# Minibinder variants against glutathione transferase

Target, glutathione transferase: MAPLKLHGSVLSTNTQRVLATLYEKEVEFELVNVNLGAGEHKQEPHISLNPFGQVPAAVDGDLKLFESRAISQYVAHQYASKGTQLGAAGNGYATILVWQEVESHQFDPSASKLVWEQVFKPVFGLPTDAALVAETEVTLGKVLDVYEARLSQSKYLASDSFTLADLHHLPNIQALLGTPSKKLFDSRPHVSAWVASITGRPAWGKVLALLPK

Starting binder: MTEEEFRKYLGNFQQAYFGFDDDDPDWIEFKEYLKTDKPLKILEKYGTAEDFVDEFFAAAMGSKEAKEEFLRRVR

Modelled complex:
């Protein structure tokens, strides 16, 4: 039986999210590289897998999926008997879904803006917009205040076990730890402990090991 | 790689990474950057877009020291 095929790029935060899930679940997979610079994501055959022309996409037997957070959910469900339990039964799944939505709608937009301003712009020689960074840090800080309160009552965001709700934060948190915005995480004790815990997981280390040295 | 190929590569990669809409101010700003000679200076140092992007991501996701060393090289 052919392994799950993940179409994407190790450089993509969305592809990294699925890679982390596959490593946590100990699922055999093949990474099929999609050359983002050459625009392969906007062309056939990739468009037949992801009609929005984005990465990642996954093929598992006859099933074709796109959207990284949907793919990670599928992997956690389909391979529930393998590796780390990332989901829950009963009402536990609903709480995980809540915090997955929080990551997608509350954390990701501010985190991505800070990565663009502080990681990408300087490399290209574009000036960082210091006022926008300060404003966005206030916004993200308010999200992390909610996280701080939650993590004072729960070991992880959705439960006392690591779930997809935590995992989905990994790519942007990793990038931000290399910026002055690291202070937003360090200044909140429960958030700080949570960041150390989730970024220290061996499966995440395997994702990082795929990046160019 | 030609100047045109390199600019297209950076544009495609950046747009894919952040999912920019056509009217996103960040995307508009990056497209203006691509029109300057700054991408050419980067291409001159690295030879290919892949080598530049690979080294950038290694530094960005690596240690603070690795990031600082990379930034010194490109500036």
């Amino acid at each position: 039986m052919a392994p799950l095929k993940l179409h994407g790029s190790v450089l993509s935060t969305n592809t990294q999210r699925v890679l982390a899930t596959l490593y946590e679940k100990e699922v055999e997979f093949e990474l099929v590289n999609v050359n983002l610079g050459a625009g392969e994501h906007k062309q056939e055959p990739h468009i037949s897998l992801n009609p929005f022309g984005q990465v990642p996409a996954a093929v598992d037997g006859d099933l074709k999926l796109f959207e990284s957070r949907a793919i990670s959910q599928y992997v956690a469900h389909q391979y529930a008997s393998k590796g780390t339990q990332l989901g829950a039964a009963g009402n536990g799944y609903a709480t995980i879904l809540v915090w997955q939505e929080v990551e997608s709608h509350q954390f990701d937009p501010s985190a991505s803006k800070l990565v663009w301003e502080q990681v990408f712009k300087p490399v290209f020689g574009l000036p960082t917009d210091a006022a926008l960074v300060a404003e966005t840090e206030v916004t993200l800080g308010k999200v992390l205040d909610v996280y701080e309160a939650r993590l004072s009552q729960s070991k992880y965001l959705a439960s006392d076990s690591f779930t997809l709700a935590d995992l989905h934060h990994l790519p942007n948190i990793q990038a931000l730890l290399g910026t002055p915005s690291k202070k937003l995480f360090d200044s909140r004790p429960h958030v700080s402990a949570w960041v150390a815990s989730i970024t220290g997981r061996p499966a995440w280390g395997k994702v990082l090991a795929l990046l160019p040295k | 790689m030609t100047e045109e190929e390199f600019r297209k590569y950076l544009g495609n990669f950046q747009q894919a990474y952040f999912g920019f809409d056509d009217d996103d101010p960040d995307w508009i700003e990056f497209k203006e950057y691509l029109k300057t000679d700054k991408p050419l200076k980067i291409l001159e140092k690295y030879g290919t877009a892949e080598d530049f992007v690979d080294e950038f991501f290694a530094a960005a996701m690596g240690s603070k020291e690795a990031k600082e060393e990379f930034l010194r090289r490109v500036r």

All structures and binding changes here are a model's predictions, not measurements.

## p.Phe56Tyr

For p.Phe56Tyr, the model expects binding to hold. In binder helix 4, either ring rests against target Val119, Phe120 and Val123. Tyrosine adds hydrogen bonds to the backbone of the first two, while binder Arg75 loses its bond to the backbone of target Pro122. The starting design remains the incumbent, the best so far.

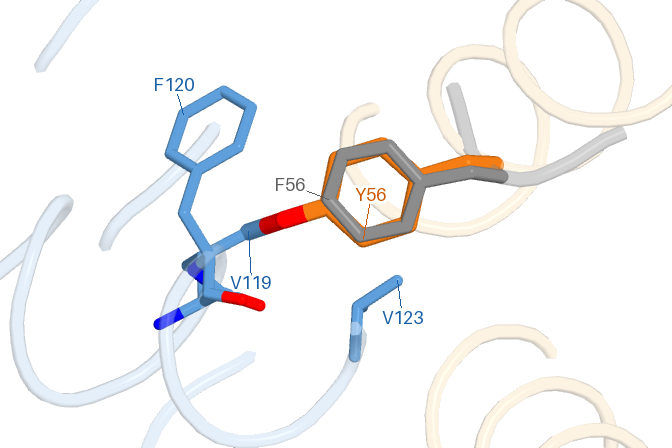
The p.Phe56Tyr edit, with the old side chain gray, the new one orange, and target Val119, Phe120 and Val123 blue. Only one of the repeated predictions is pictured each time, with dashes for its possible hydrogen bonds; the discussion ignores those that don't recur across predictions.

## p.Ala58Glu

Following p.Ala58Glu, the target is predicted to be bound worse than by the incumbent. The helix 4 alanine sits against target Lys213, whereas glutamate only grazes it and Pro212, forming no salt bridge. Binder Phe57 and Arg75 also lose contacts. A charge without a partner may suit this spot poorly, and the edit is dropped.

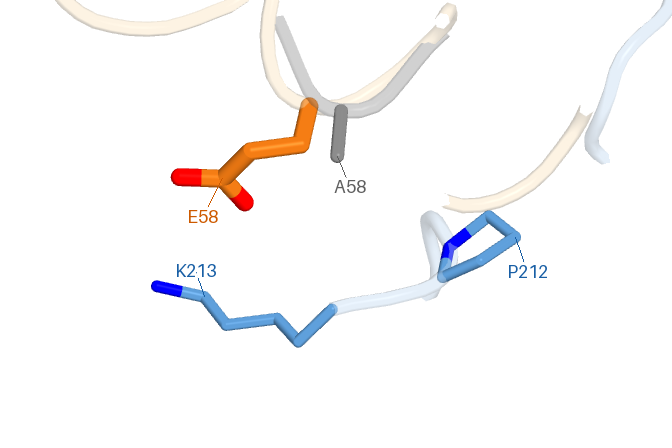
The p.Ala58Glu edit beside target Pro212 and Lys213.

## p.Phe18Ile

For the p.Phe18Ile variant, predicted affinity declines. Both side chains reach from helix 1 to target Trp116 and Phe120, but binder Phe13, Phe57 and Arg75 lose contacts after the edit. A flat ring probably fills this aromatic patch better than a shorter, branched chain. Phenylalanine stays.

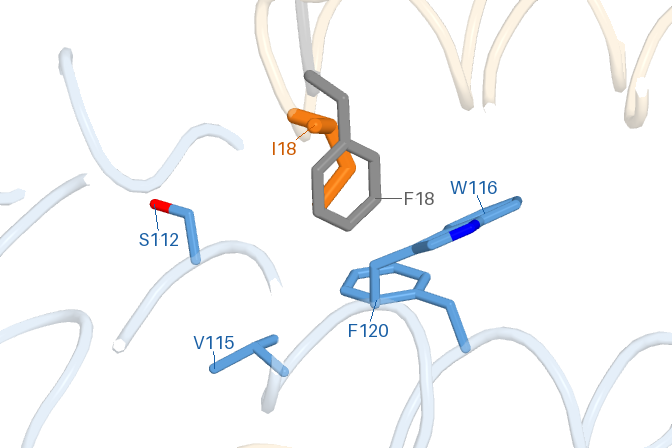
The p.Phe18Ile edit with target Ser112, Val115, Trp116 and Phe120.

## p.Asp24His

For p.Asp24His, the model expects little change in binding. Neither residue at this binder loop position keeps a steady contact with the target, which probably explains the tolerance despite some repacking along binder helix 1. The incumbent stands.

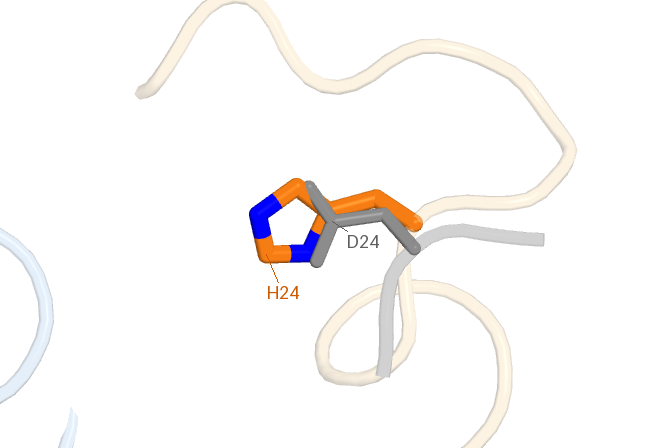
The p.Asp24His edit, with the old binder laid onto the new pose and no target residue close enough to draw.

## p.Asn12Asp

Following p.Asn12Asp, predicted binding is far worse than the incumbent's. The helix 1 asparagine lies against target Gly37 and Gly39 and hydrogen-bonds to the Gly37 backbone. Aspartate is charged and cannot donate such a bond, a plausible cause, but the variant cannot be placed reliably, so its contacts are unknown. Asparagine stays.

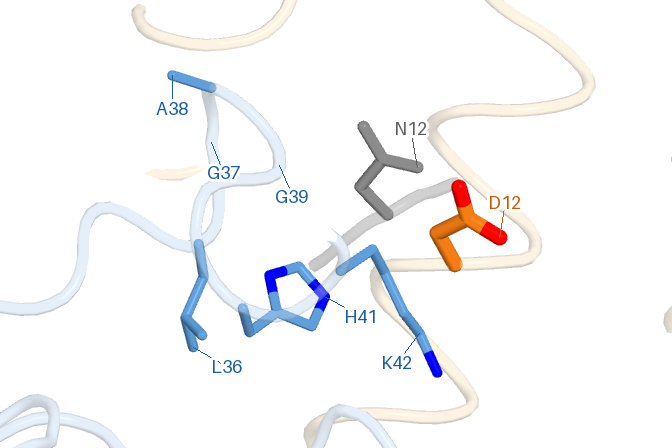
The p.Asn12Asp edit near target Leu36, Gly37, Gly39 and His41.

## p.Gln14Val

For the p.Gln14Val variant, predicted affinity improves greatly. Glutamine in helix 1 meets target Phe120 and Phe124, while valine meets Trp116 and Phe124. A compact nonpolar group likely suits these rings better than a polar amide. Elsewhere, a few packing contacts lapse and binder Tyr9 gains a hydrogen bond to target Asn35. This variant becomes the incumbent.

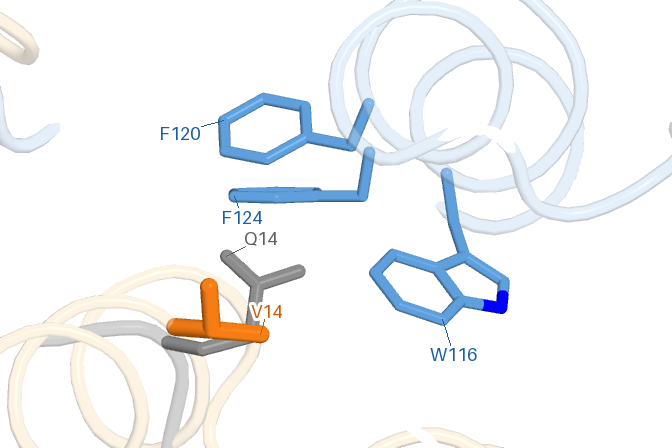
The p.Gln14Val edit among target Trp116, Phe120 and Phe124.

## p.Asp26Leu

For p.Asp26Leu, the model expects binding to fall. The helix 2 aspartate touches and hydrogen-bonds to target Trp116, close to the like charge of target Glu117. Leucine removes that charge and keeps the packing, but cannot form the bond. Losing a polar partner for the indole may outweigh any relief from repulsion, and the edit is dropped.

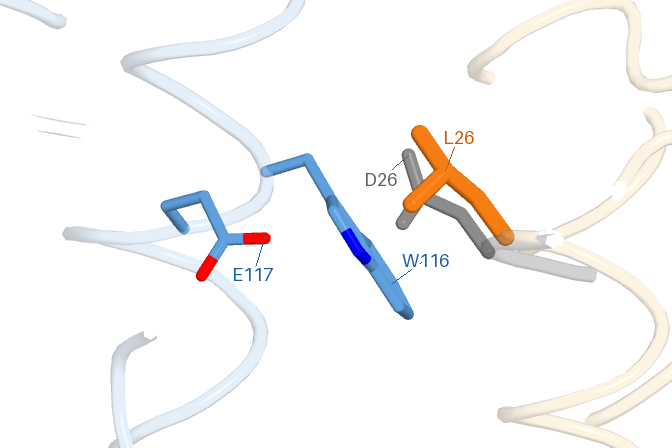
The p.Asp26Leu edit beside target Trp116 and Glu117.

## p.Leu71Ile

Following p.Leu71Ile, the target is predicted to be bound about as well as by the incumbent. Both isomers in helix 5 lean on target Pro122 and Val123, suggesting that the branching matters little here. Leucine stays.

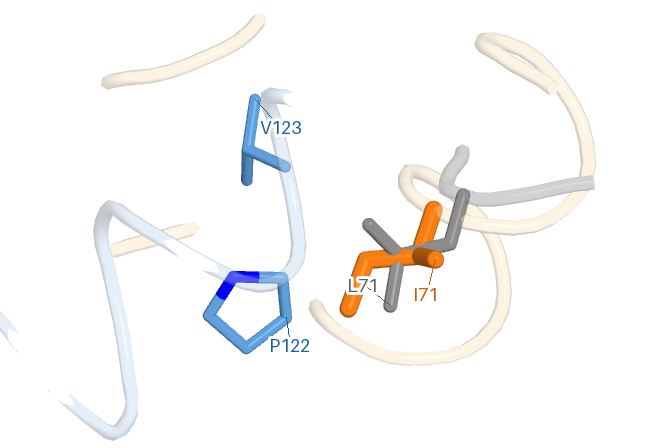
The p.Leu71Ile edit with target Pro122 and Val123.

## p.Asp54Val

For the p.Asp54Val variant, computed affinity declines. Aspartate and valine both touch target Pro212 from helix 4, and binder Met61 regains contact with target Gln174. These contacts do not explain the decline. The incumbent stands.

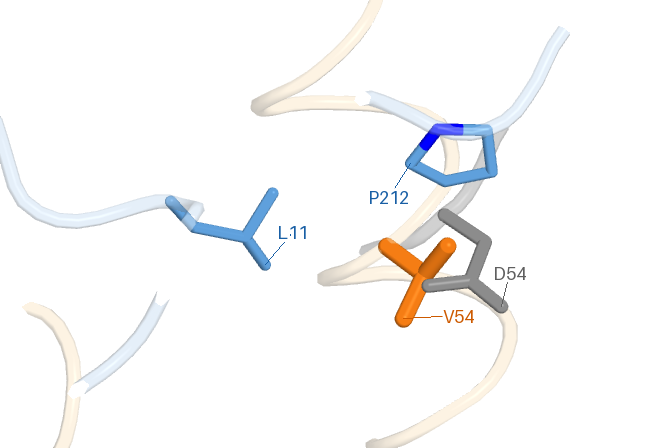
The p.Asp54Val edit near target Leu11 and Pro212.

## p.Asp26Ser

For p.Asp26Ser, the model expects binding to stay level. Serine keeps aspartate's packing and hydrogen bond with target Trp116. It removes one like charge near target Glu117, although binder Glu29 now lies close to that residue. Together with the leucine variant, this suggests that polarity matters more here than charge. Aspartate is retained.

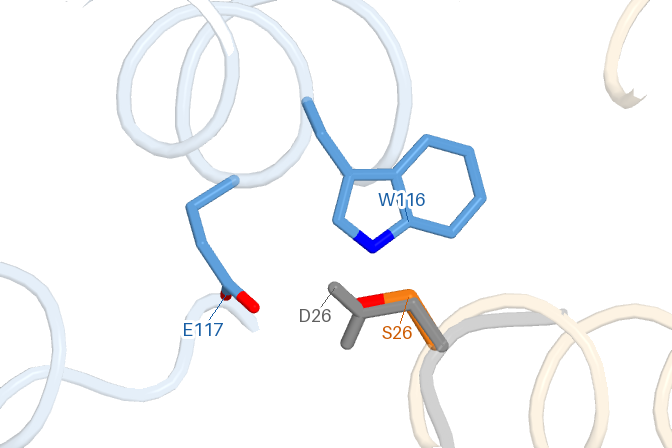
The p.Asp26Ser edit beside target Trp116 and Glu117.

## p.Leu10Phe

Following p.Leu10Phe, the target is predicted to be bound far worse than by the incumbent. Both helix 1 residues contact target Phe124, so the contacts alone do not account for the drop. The larger, rigid ring may fit poorly in the space leucine occupies. The edit is dropped.

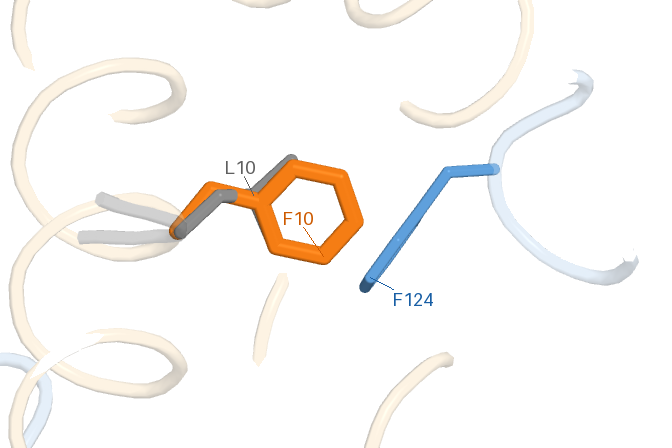
The p.Leu10Phe edit next to target Phe124.

## p.Phe56Met

For the p.Phe56Met variant, modelled affinity holds steady. Methionine keeps the contacts with target Phe120 and Val123 but gives up Val119. With tyrosine also tolerated, a large, mostly nonpolar side chain seems sufficient. Binder Asp26 loses its hydrogen bond to target Trp116, so that bond may not always be needed. The incumbent stands.

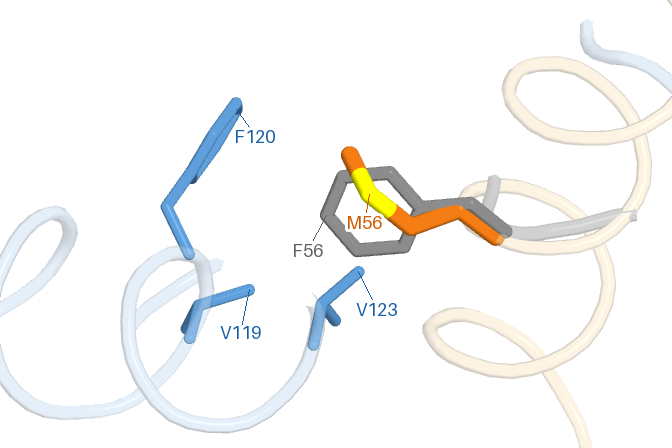
The p.Phe56Met edit with target Val119, Phe120 and Val123.

## p.Phe57Ile

For p.Phe57Ile, the model expects binding to rise. Either helix 4 residue rests on target Leu11, and the differences lie elsewhere. Binder Tyr9, Val14 and Ile42 gain packing against target Asn35, Phe120 and Phe124 respectively, while binder Tyr17 and Ala58 part from target Leu11 and Lys213. The smaller side chain may let the helices settle more favorably. This variant becomes the incumbent.

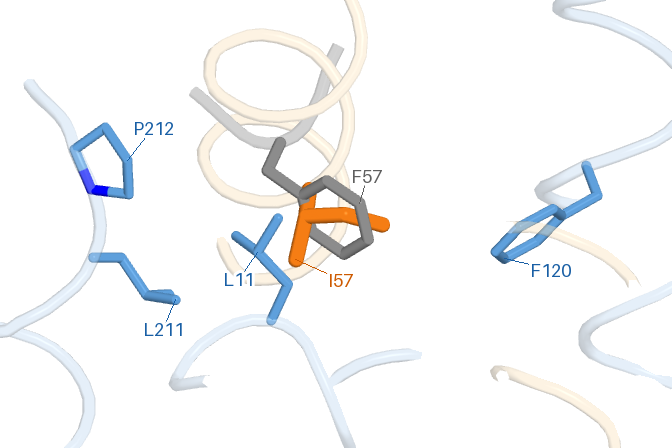
The p.Phe57Ile edit among target Leu11, Phe120, Leu211 and Pro212.

## p.Lys67Tyr

Following p.Lys67Tyr, the target is predicted to be bound better than by the incumbent. The helix 5 lysine touches target Val119 and Gly178 and hydrogen-bonds to the Gly178 backbone. Tyrosine bonds instead to the backbone of target Val119 and covers both Val119 and Val123. Its ring probably suits these nonpolar valines better than a flexible, charged chain. The edit is carried forward.

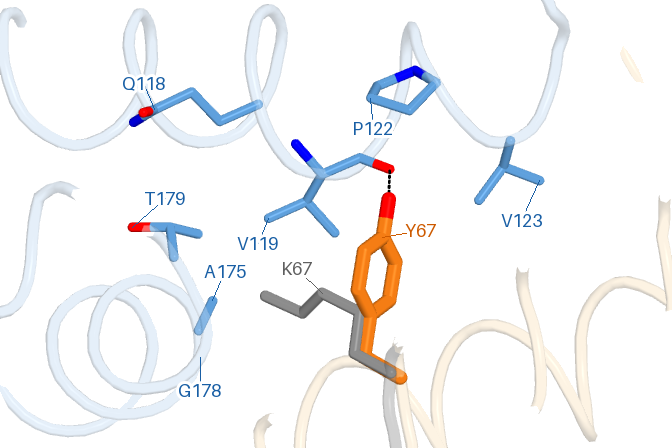
The p.Lys67Tyr edit near target Val119, Val123 and Gly178.

## p.Ala58Leu

For the p.Ala58Leu variant, predicted affinity is essentially unchanged. The incumbent's alanine only brushes target Leu211 and Pro212, whereas leucine packs against Leu211 and Lys213. Binder Ile57 loses contact with target Phe120, perhaps offsetting the gain. Size alone therefore seems unlikely to explain the earlier glutamate result. Alanine stays.

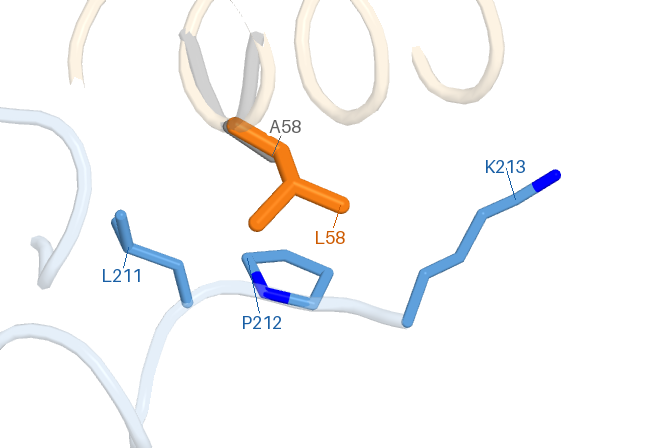
The p.Ala58Leu edit beside target Leu211, Pro212 and Lys213.

## p.Phe30Tyr

For p.Phe30Tyr, the model expects binding to hold. Either ring in helix 2 lies against target Trp116 and Phe124, and the added hydroxyl makes no hydrogen bond to the target. The ring appears to do the work, and the incumbent stands.

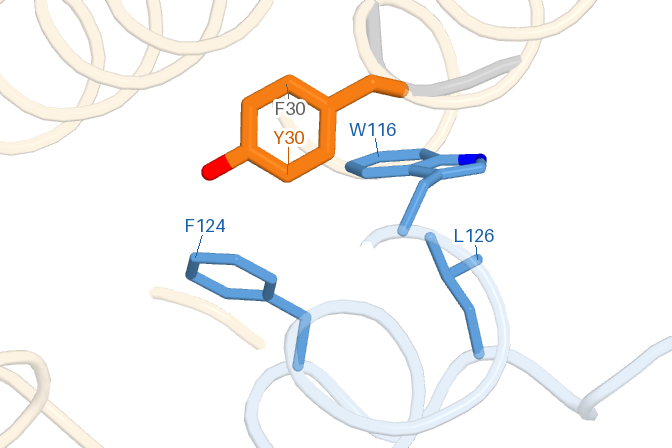
The p.Phe30Tyr edit with target Trp116, Phe124 and Leu126.

## The resulting design

The best design overall is p.Gln14Val/p.Phe57Ile/p.Lys67Tyr. It is predicted to bind far better than the start, with a confidently modelled interface.

Final binder: MTEEEFRKYLGNFVQAYFGFDDDDPDWIEFKEYLKTDKPLKILEKYGTAEDFVDEFIAAAMGSKEAYEEFLRRVR

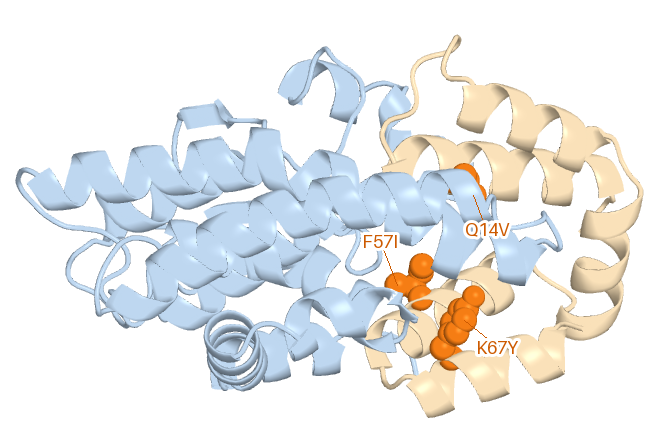
The whole complex, with the target pale blue, the binder pale orange and the p.Gln14Val/p.Phe57Ile/p.Lys67Tyr side chains as orange spheres.

## What this target wants from a binder

The predictions favor well-fitted nonpolar cover over the target helix bearing Trp116, Val119, Phe120, Val123 and Phe124. On the binder, that means leucine at 10, compact valine at 14, aromatic rings at 18 and 30, and a large, mostly nonpolar residue at 56. Tyrosine at 67 combines packing with a bond to the target backbone, and either leucine or isoleucine serves at 71.

Nearby, the predictions favor isoleucine over phenylalanine at binder position 57 against target Leu11, asparagine at 12 for the backbone of target Gly37, and a small polar residue at 26 beside target Trp116. Binder Met61 fills a patch including target Gln174, Trp204 and Leu208, although no variant tests it.

The binder edits most strongly disfavored are aspartate at 12 and phenylalanine at 10. Isoleucine at 18, leucine at 26, valine at 54 and glutamate at 58 also weaken predicted binding. Extra bulk, hydrophobicity or hydrogen bonds do not by themselves improve the predictions.